Student: The target is a putative AraC-family transcriptional regulator from Desulfovibrionaceae, possibly just one domain of it.

Its sequence is: MHSSLIEYRHPPGLTGVELLCLSDPHFEFTSHIHDAYVFWFNGEGGERVSLRGASDILQPDSFGIVAPGEVHANHAITHFRTLESLYVDPETLQTFVQGCGGRLTGFRSRLQKDQHCRQALAFLHGVLMKTDDPFLAGEVFHEIFYLLLKRHGEAVLPEEKLRAPAKVRLAREFMHEHFAESFSLEILAEYCHCSPCHLIRLFRREMGLPPHAYLMELRLARARTLLNHGVGIGQAAQEVGLTDQSHLTRRFRTRFGLTPGQYRKQIS

The starting minibinder, 84 residues long, is: MILELFAVVASFLGQFQPVLNMDPEEMYEFAWELAELIVKGVSFEEIYRRVEERSGGNPEEALEEAKEEFERAVEEIREEERRR

Backbone model:
Amino acid sequence: MHSSLIEYRHPPGLTGVELLCLSDPHFEFTSHIHDAYVFWFNGEGGERVSLRGASDILQPDSFGIVAPGEVHANHAITHFRTLESLYVDPETLQTFVQGCGGRLTGFRSRLQKDQHCRQALAFLHGVLMKTDDPFLAGEVFHEIFYLLLKRHGEAVLPEEKLRAPAKVRLAREFMHEHFAESFSLEILAEYCHCSPCHLIRLFRREMGLPPHAYLMELRLARARTLLNHGVGIGQAAQEVGLTDQSHLTRRFRTRFGLTPGQYRKQIS
Amino acid sequence: MILELFAVVASFLGQFQPVLNMDPEEMYEFAWELAELIVKGVSFEEIYRRVEERSGGNPEEALEEAKEEFERAVEEIREEERRR
Repeated sequence: MHSSLIEYRHPPGLTGVELLCLSDPHFEFTSHIHDAYVFWFNGEGGERVSLRGASDILQPDSFGIVAPGEVHANHAITHFRTLESLYVDPETLQTFVQGCGGRLTGFRSRLQKDQHCRQALAFLHGVLMKTDDPFLAGEVFHEIFYLLLKRHGEAVLPEEKLRAPAKVRLAREFMHEHFAESFSLEILAEYCHCSPCHLIRLFRREMGLPPHAYLMELRLARARTLLNHGVGIGQAAQEVGLTDQSHLTRRFRTRFGLTPGQYRKQIS
Repeated sequence: MILELFAVVASFLGQFQPVLNMDPEEMYEFAWELAELIVKGVSFEEIYRRVEERSGGNPEEALEEAKEEFERAVEEIREEERRR
């Protein structure tokens, strides 16, 4: 049984980005507009979309794009459907594109068939609806939204072959010093004197893994050391910048193959 | 190439999300891990072994259809990269 749910969220560490998750079998969007670019899909069920004088079904391998001021409407065609939306302010989009070294002429409003990008958007939406980590939110947004721009935006984007080992060293130094604190990707990028978009790509190229994965490795390695010294599981989670004991336990098990409690039993 | 591979991996893993029992953060990071391994030339068999470890086992038939589609998409990306 599915209950009605309408959730909006502003993810941490991102300005001008809003998420919507709607689970409502009878909710309809009559003709309307937005002040933002809207990207959406149906996680379950389906809908008919009225856009630019046409009416089409949004297919499971597709997602919708609507530019600011474009009139559109959504009508459920199944007894139950979900609607997952990403809103990006025009100013935020412009800043993002400039940070990637590009120039955007816009997105054309349409229903876009692209199964892989649609699933990437689903990952983005899922992470941004749940995470309290401003670093992860920034990373997920900048990586996946860049994919969207590259495949479906009307943008001129430069070649992605830049190398800057010094900026990556600055990023690592900052992360080693501050891993236990909550900070955004934007703060790290400012410290390194580059855009978030460039920082992520420089870091991944130099280090072989994304920045957030590296940060998590630092936190988990430190947590393991704290447990070796008899620190309680909850205290260890806080000291390494993780939300709580449950968060540490899940990530620790994934990384080391057993829970912090099991680990502590084996080494006591 | 890595972004295109990430999208293909994301689509592949999306077919197993109920079985993998991973939250979105873990799925995101796992998808990047797999994409990086593919860039390094790791075999499909090793990719599947890692997916099986995270899932605790997988439905045989659903996985086979997903594997065929996944391998086809990866090879298409590799061919496009070679033509550049």

What site does it occupy?

Tutor: A mostly helical surface, where the target offers a hydrophobic patch around F123, V127 and V140, acidic E139 and E143, and basic R201, R204, R250 and R251. The binder meets it with helices 1 and 2 and their connecting loop. All binding verdicts here are computed from predicted structures, with nothing measured.

Student: Is the candidate with binder mutations A10Y and E25K a stronger binder than the starting design?

Tutor: No, it is predicted to be far weaker. Originally, binder A10 rests against target F123, and binder E25 forms a salt bridge with target R251. The candidate cannot be placed reliably, so its contacts are unknown. Tyrosine may crowd the interface, or lysine may repel the arginine.

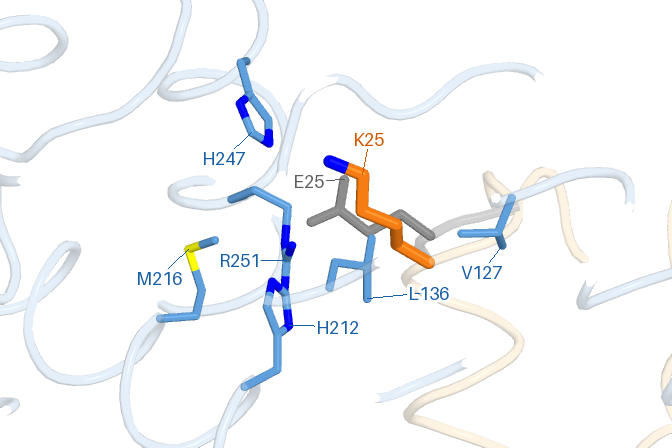
E25K is shown near target L136, H212 and R251, with the old side chain gray, the new one orange and target residues blue. Here and below, any dashes link polar atoms that lie close in one sampled model; the text goes by what most predictions agree on, which may be fewer bonds.

Student: What's the effect of E25I with E29A on binding?

Tutor: Neutral, as modelled. Both binder positions lose their salt bridges to target R251, while the isoleucine settles against target K130, T131 and L136. That packing, plus removing a negative charge near target D133, may offset the loss. The starting design remains the current lead.

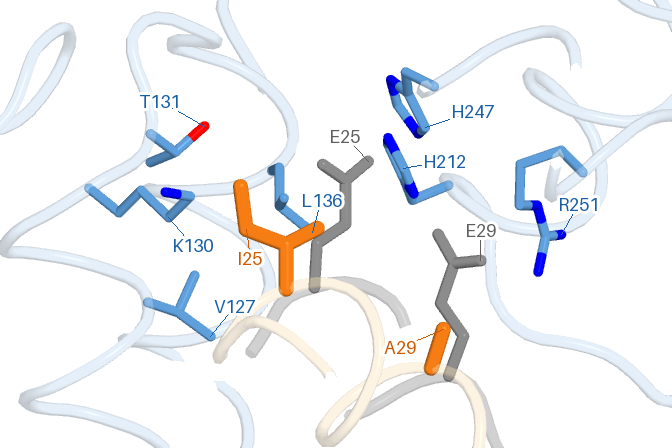
E25I and E29A are shown with target K130, T131, L136 and R251.

Student: What do A10D and Q17R do to affinity?

Tutor: They reduce predicted affinity. The aspartate touches target F123 as alanine does, and the arginine only grazes target Q119 and F123, from a position previously without lasting contact. Putting a charge against an aromatic ring is plausibly costly, though neither mutation is tested alone.

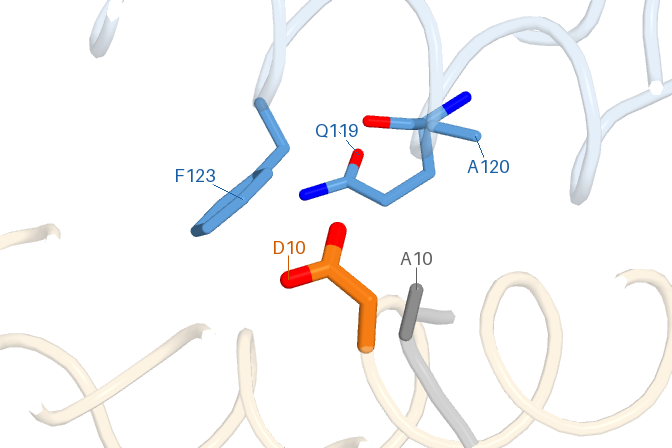
A10D is shown beside target Q119, A120 and F123.

Student: Are A7V and E25Y likely to hurt the interaction?

Tutor: Yes, they are expected to hurt it. Binder V7 keeps alanine's contact with target H116 and adds A120. The tyrosine hydrogen-bonds to target D133 but gives up the R251 salt bridge. Binder L3, V8 and W32 also lose some packing, so the larger side chains may disturb the overall fit.

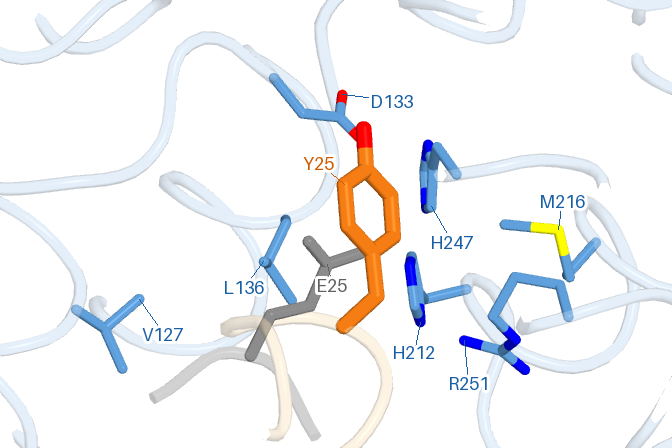
E25Y is shown among target D133, L136, H212, M216 and H247.

Student: Is the E25W, W32R candidate a stronger binder than the current lead?

Tutor: No, weaker in the prediction. Binder W25 hydrogen-bonds to target H212 but lacks the salt bridge to R251. At binder position 32, packing against target E143, R204 and P210 gives way to a salt bridge with E143 and a like charge near R204. Those costs may outweigh the gains, which include binder E36 pairing with target R204.

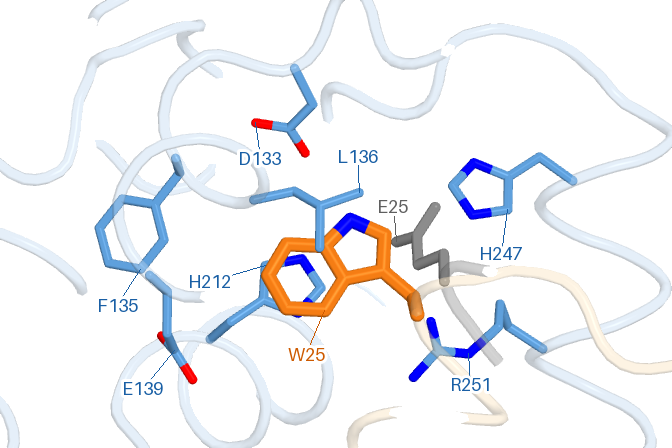
E25W is shown with target L136, H212 and R251.

Student: How does A10M affect binding?

Tutor: Positively, by prediction, so this becomes the current lead. Like alanine, methionine contacts target F123 from helix 1, and its longer, flexible, nonpolar chain may fit the ring better. Elsewhere, binder E4 gains a salt bridge to target R151 and binder P24 reaches target F123, although binder F6 and Y28 lose some packing.

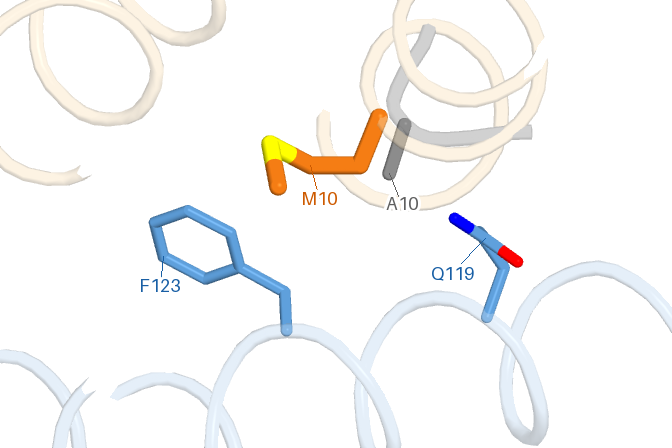
A10M is shown next to target Q119 and F123.

Student: What happens to affinity with E25I and Y28H?

Tutor: It is predicted to fall sharply. In the current lead, binder E25 pairs with target R251, while binder Y28 lies against target F123 and V140 and hydrogen-bonds to E139. No dependable arrangement emerges for the candidate. E25I is tolerated in the earlier pairing, which casts suspicion on Y28H without isolating it.

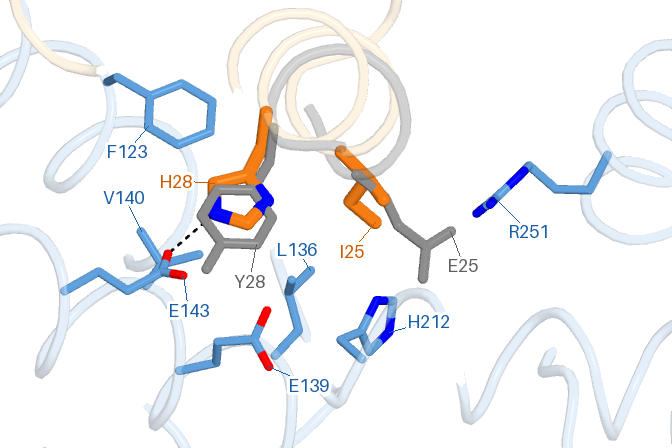
Y28H and E25I are shown with target F123, E139, V140 and R251.

Student: Would A7S with Y28L harm the interaction?

Tutor: Yes, the modelled harm is large. The serine retains alanine's contact with target L147 and adds H116. The leucine touches target F123 and H212, but loses V140 and the hydrogen bond to E139. Losing tyrosine's reach and hydroxyl is a plausible cause, though serine, which suits helices less than alanine, may contribute.

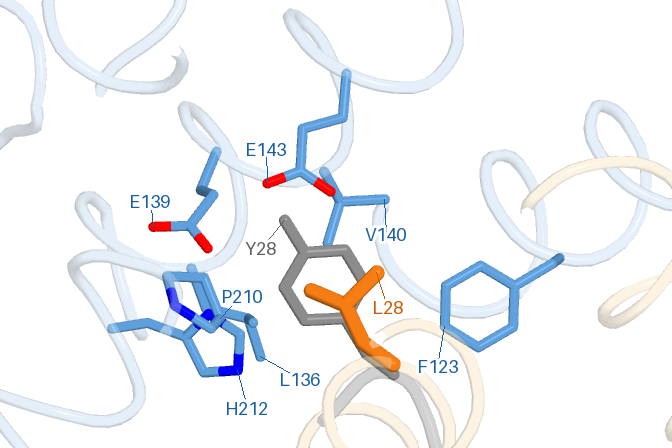
Y28L is shown among target F123, E139, V140 and H212.

Student: Does the I2L, Q17E candidate bind more strongly than the current lead?

Tutor: No, it is computed to be about equivalent and is not kept. Leucine turns a glancing contact with target R204 into packing, binder position 17 still has no steady partner, and binder E4 loses its salt bridge to target R151.

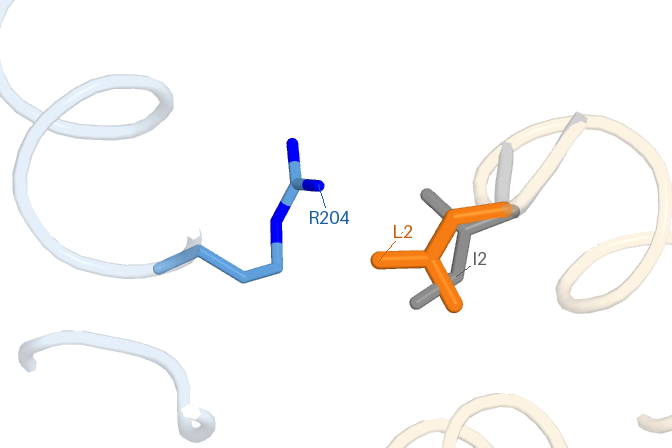
I2L is shown beside target R204.

Student: What's the effect of E26K with E36Q, briefly?

Tutor: Strongly negative for predicted binding. Binder position 26 still touches target R251 and T254 but loses its hydrogen bond to T254, while binder position 36 stays marginal. Salt bridges from binder D23 to target R250 and binder E4 to target R151 disappear. I suspect lysine is unwelcome beside those neighboring arginines, R250 and R251, though E36Q could share the blame.

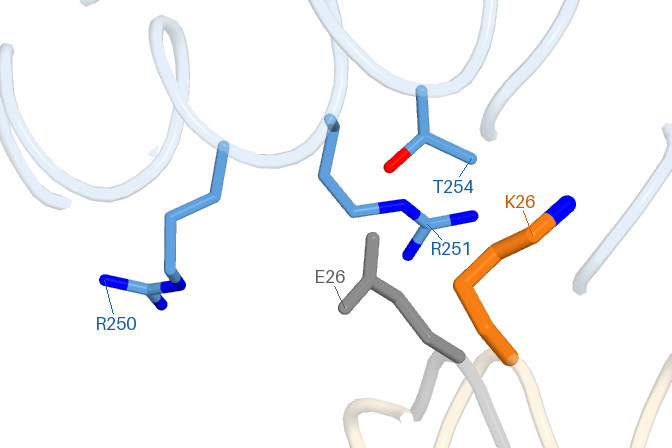
E26K is shown with target R250, R251 and T254.

Student: What does Y28K alone do to affinity?

Tutor: It greatly reduces computed affinity. Lysine keeps tyrosine's contacts with target F123 and V140 and forms salt bridges with E139 and E143, while binder E29 loses a hydrogen bond to target H212. The contacts alone don't explain so large a drop. Perhaps charge pairing cannot repay both stripping water from lysine and losing the aromatic ring.

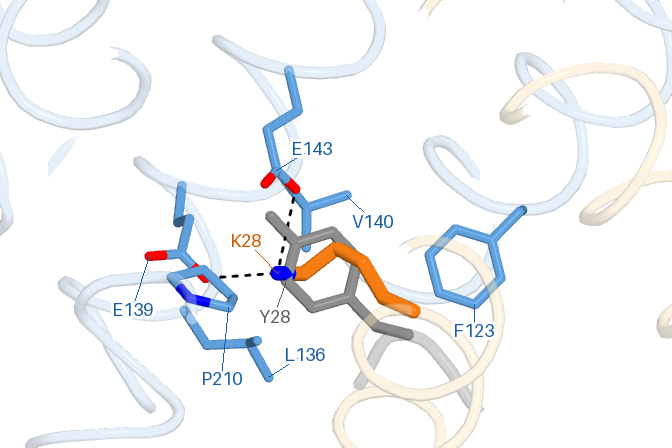
Y28K is shown among target F123, E139, V140 and E143.

Student: Is W32D likely to hurt the interaction?

Tutor: Yes, that is the prediction. Aspartate pairs with target R204 and still touches P210, but tryptophan's contact with target E143 goes, as does binder E4's salt bridge. Together with the W32R candidate, this suggests that a broad ring suits the position better than either charge.

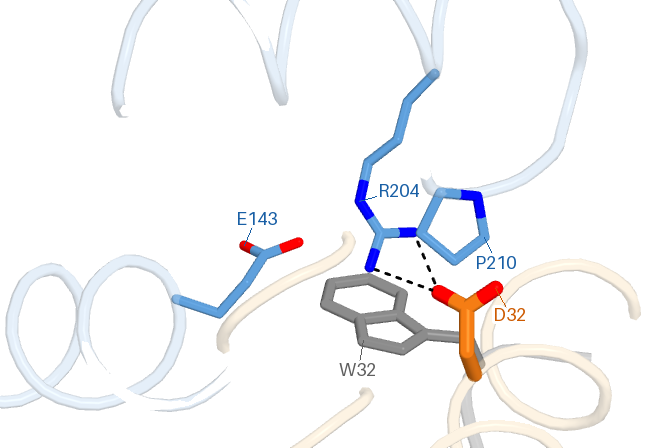
W32D is shown with target E143, R204 and P210.

Student: Does Q17E by itself give a stronger binder?

Tutor: No, about equivalent as modelled, so the current lead stands. Neither glutamine nor glutamate makes lasting contact with the target here, which probably explains the indifference.

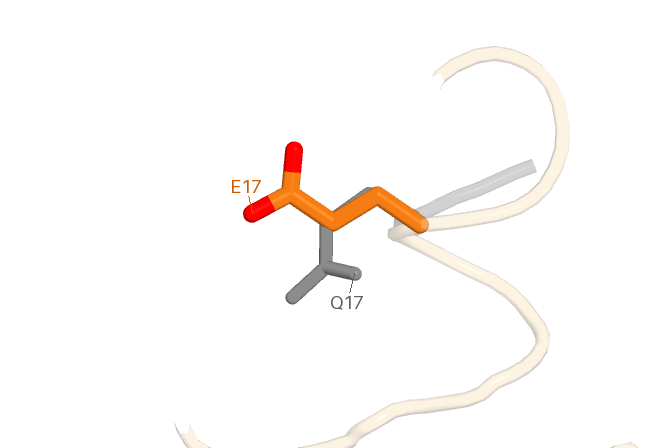
Q17E is shown with no target residue close enough to draw.

Student: What's the effect of L3E with S11T?

Tutor: Positive in the prediction, and both join A10M in the current lead. The glutamate keeps leucine's contact with target Y146, drops L147, and adds salt bridges to R201 and R204. The threonine keeps serine's packing against target H116 and Q119 and adds a hydrogen bond to H116. Either helix 1 mutation, or both, could supply the gain.

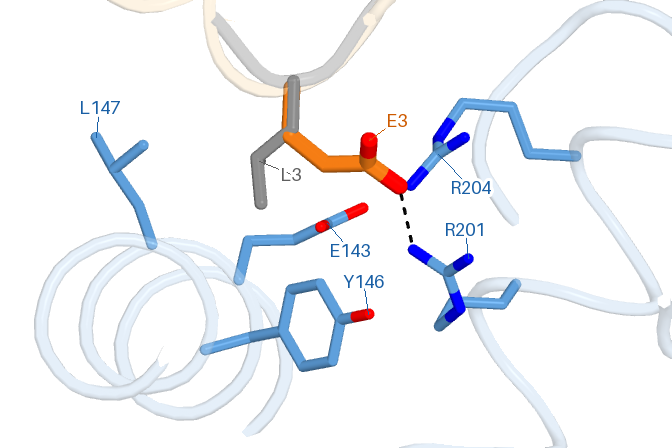
L3E is shown with target Y146, L147, R201 and R204.

Student: What do M10L and P24F do to affinity?

Tutor: They raise expected affinity, and both are carried forward. Beforehand, each position rests only on target F123. Leucine adds target A120, while phenylalanine, at the start of helix 2, extends across target G126, V127 and K130. Binder F6 also regains target I144. Fuller coverage of the hydrophobic patch probably helps, but the credit belongs to the pair.

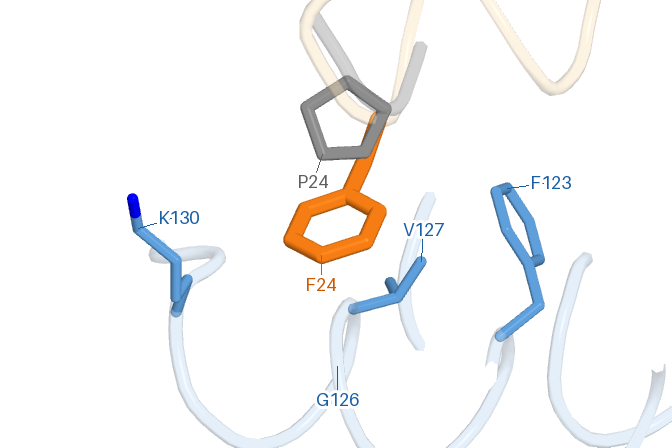
P24F is shown beside target F123, G126, V127 and K130.

Student: Would V19E hurt the interaction?

Tutor: No, predicted binding stays about the same, and the mutation is not kept. Neither valine nor glutamate engages the target steadily from this end of helix 1, so the added charge presumably has little to act on.

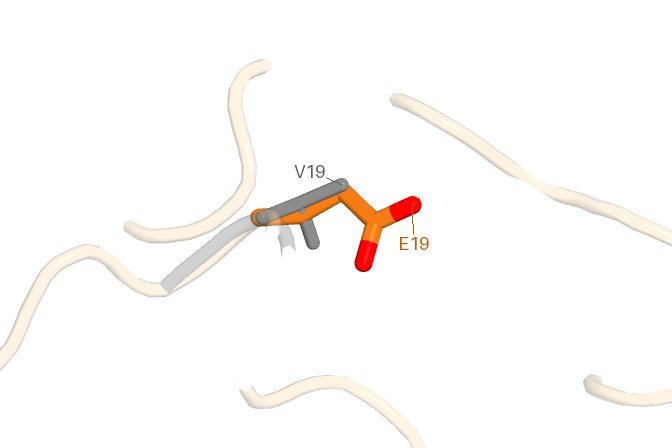
V19E is shown without target residues, as none lies near enough.

Student: Is the G14S, N58K candidate stronger than the current lead?

Tutor: No, it is predicted to be about equivalent, so the current lead stays. Serine sits against target Q119, which glycine only brushes, apparently to little benefit. Binder position 58, in a loop, has no consistent target contact either way.

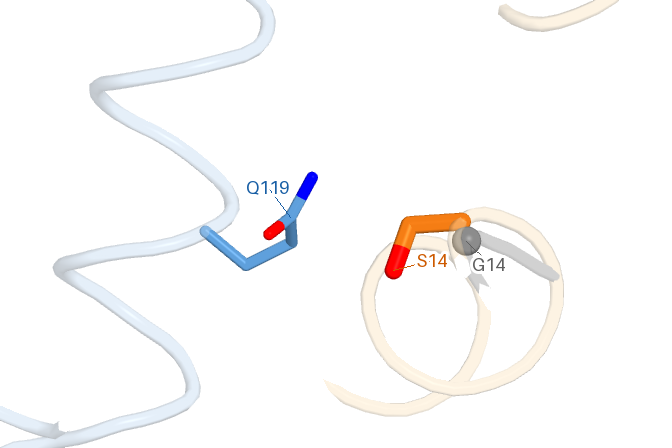
G14S is shown next to target Q119.

Student: Which design is best overall?

Tutor: The one carrying L3E, A10L, S11T and P24F relative to the start. It is predicted to bind far better than the starting design, with a confidently modelled interface.

Its sequence is: MIEELFAVVLTFLGQFQPVLNMDFEEMYEFAWELAELIVKGVSFEEIYRRVEERSGGNPEEALEEAKEEFERAVEEIREEERRR

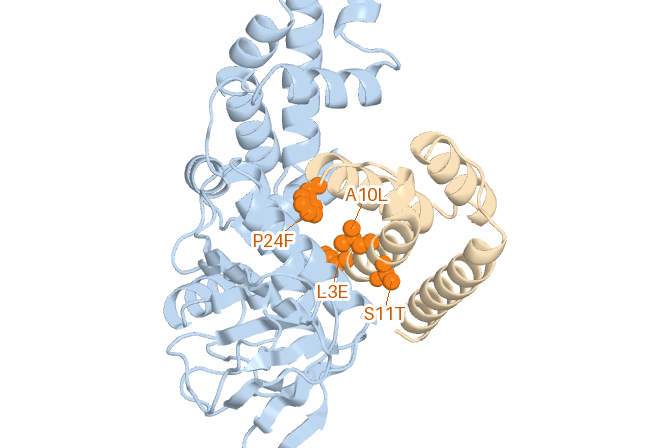
The whole final complex is shown with the target pale blue, the binder pale orange and side chains that differ from the start as orange spheres.

Student: What does this target want from a binder?

Tutor: The predictions favor nonpolar side chains around target F123: methionine over alanine at binder position 10, and better still L10 together with F24. They also favor binder E3, facing target R201 and R204, together with binder T11, hydrogen-bonding to target H116.

On helix 2, they favor keeping the binder's aromatic Y28 and W32, whose charged replacements fare worse despite new salt bridges. Acidic binder D23, E25, E26 and E29 suit target R250 and R251, although E25I with E29A is tolerated. Paired mutations suggest, less firmly, avoiding lysine at binder positions 25 and 26, large aromatics at 25, and aspartate or tyrosine at 10. Mutations at the margins or away from the interface, such as binder positions 2, 14, 17, 19 and 58, bring no predicted gain.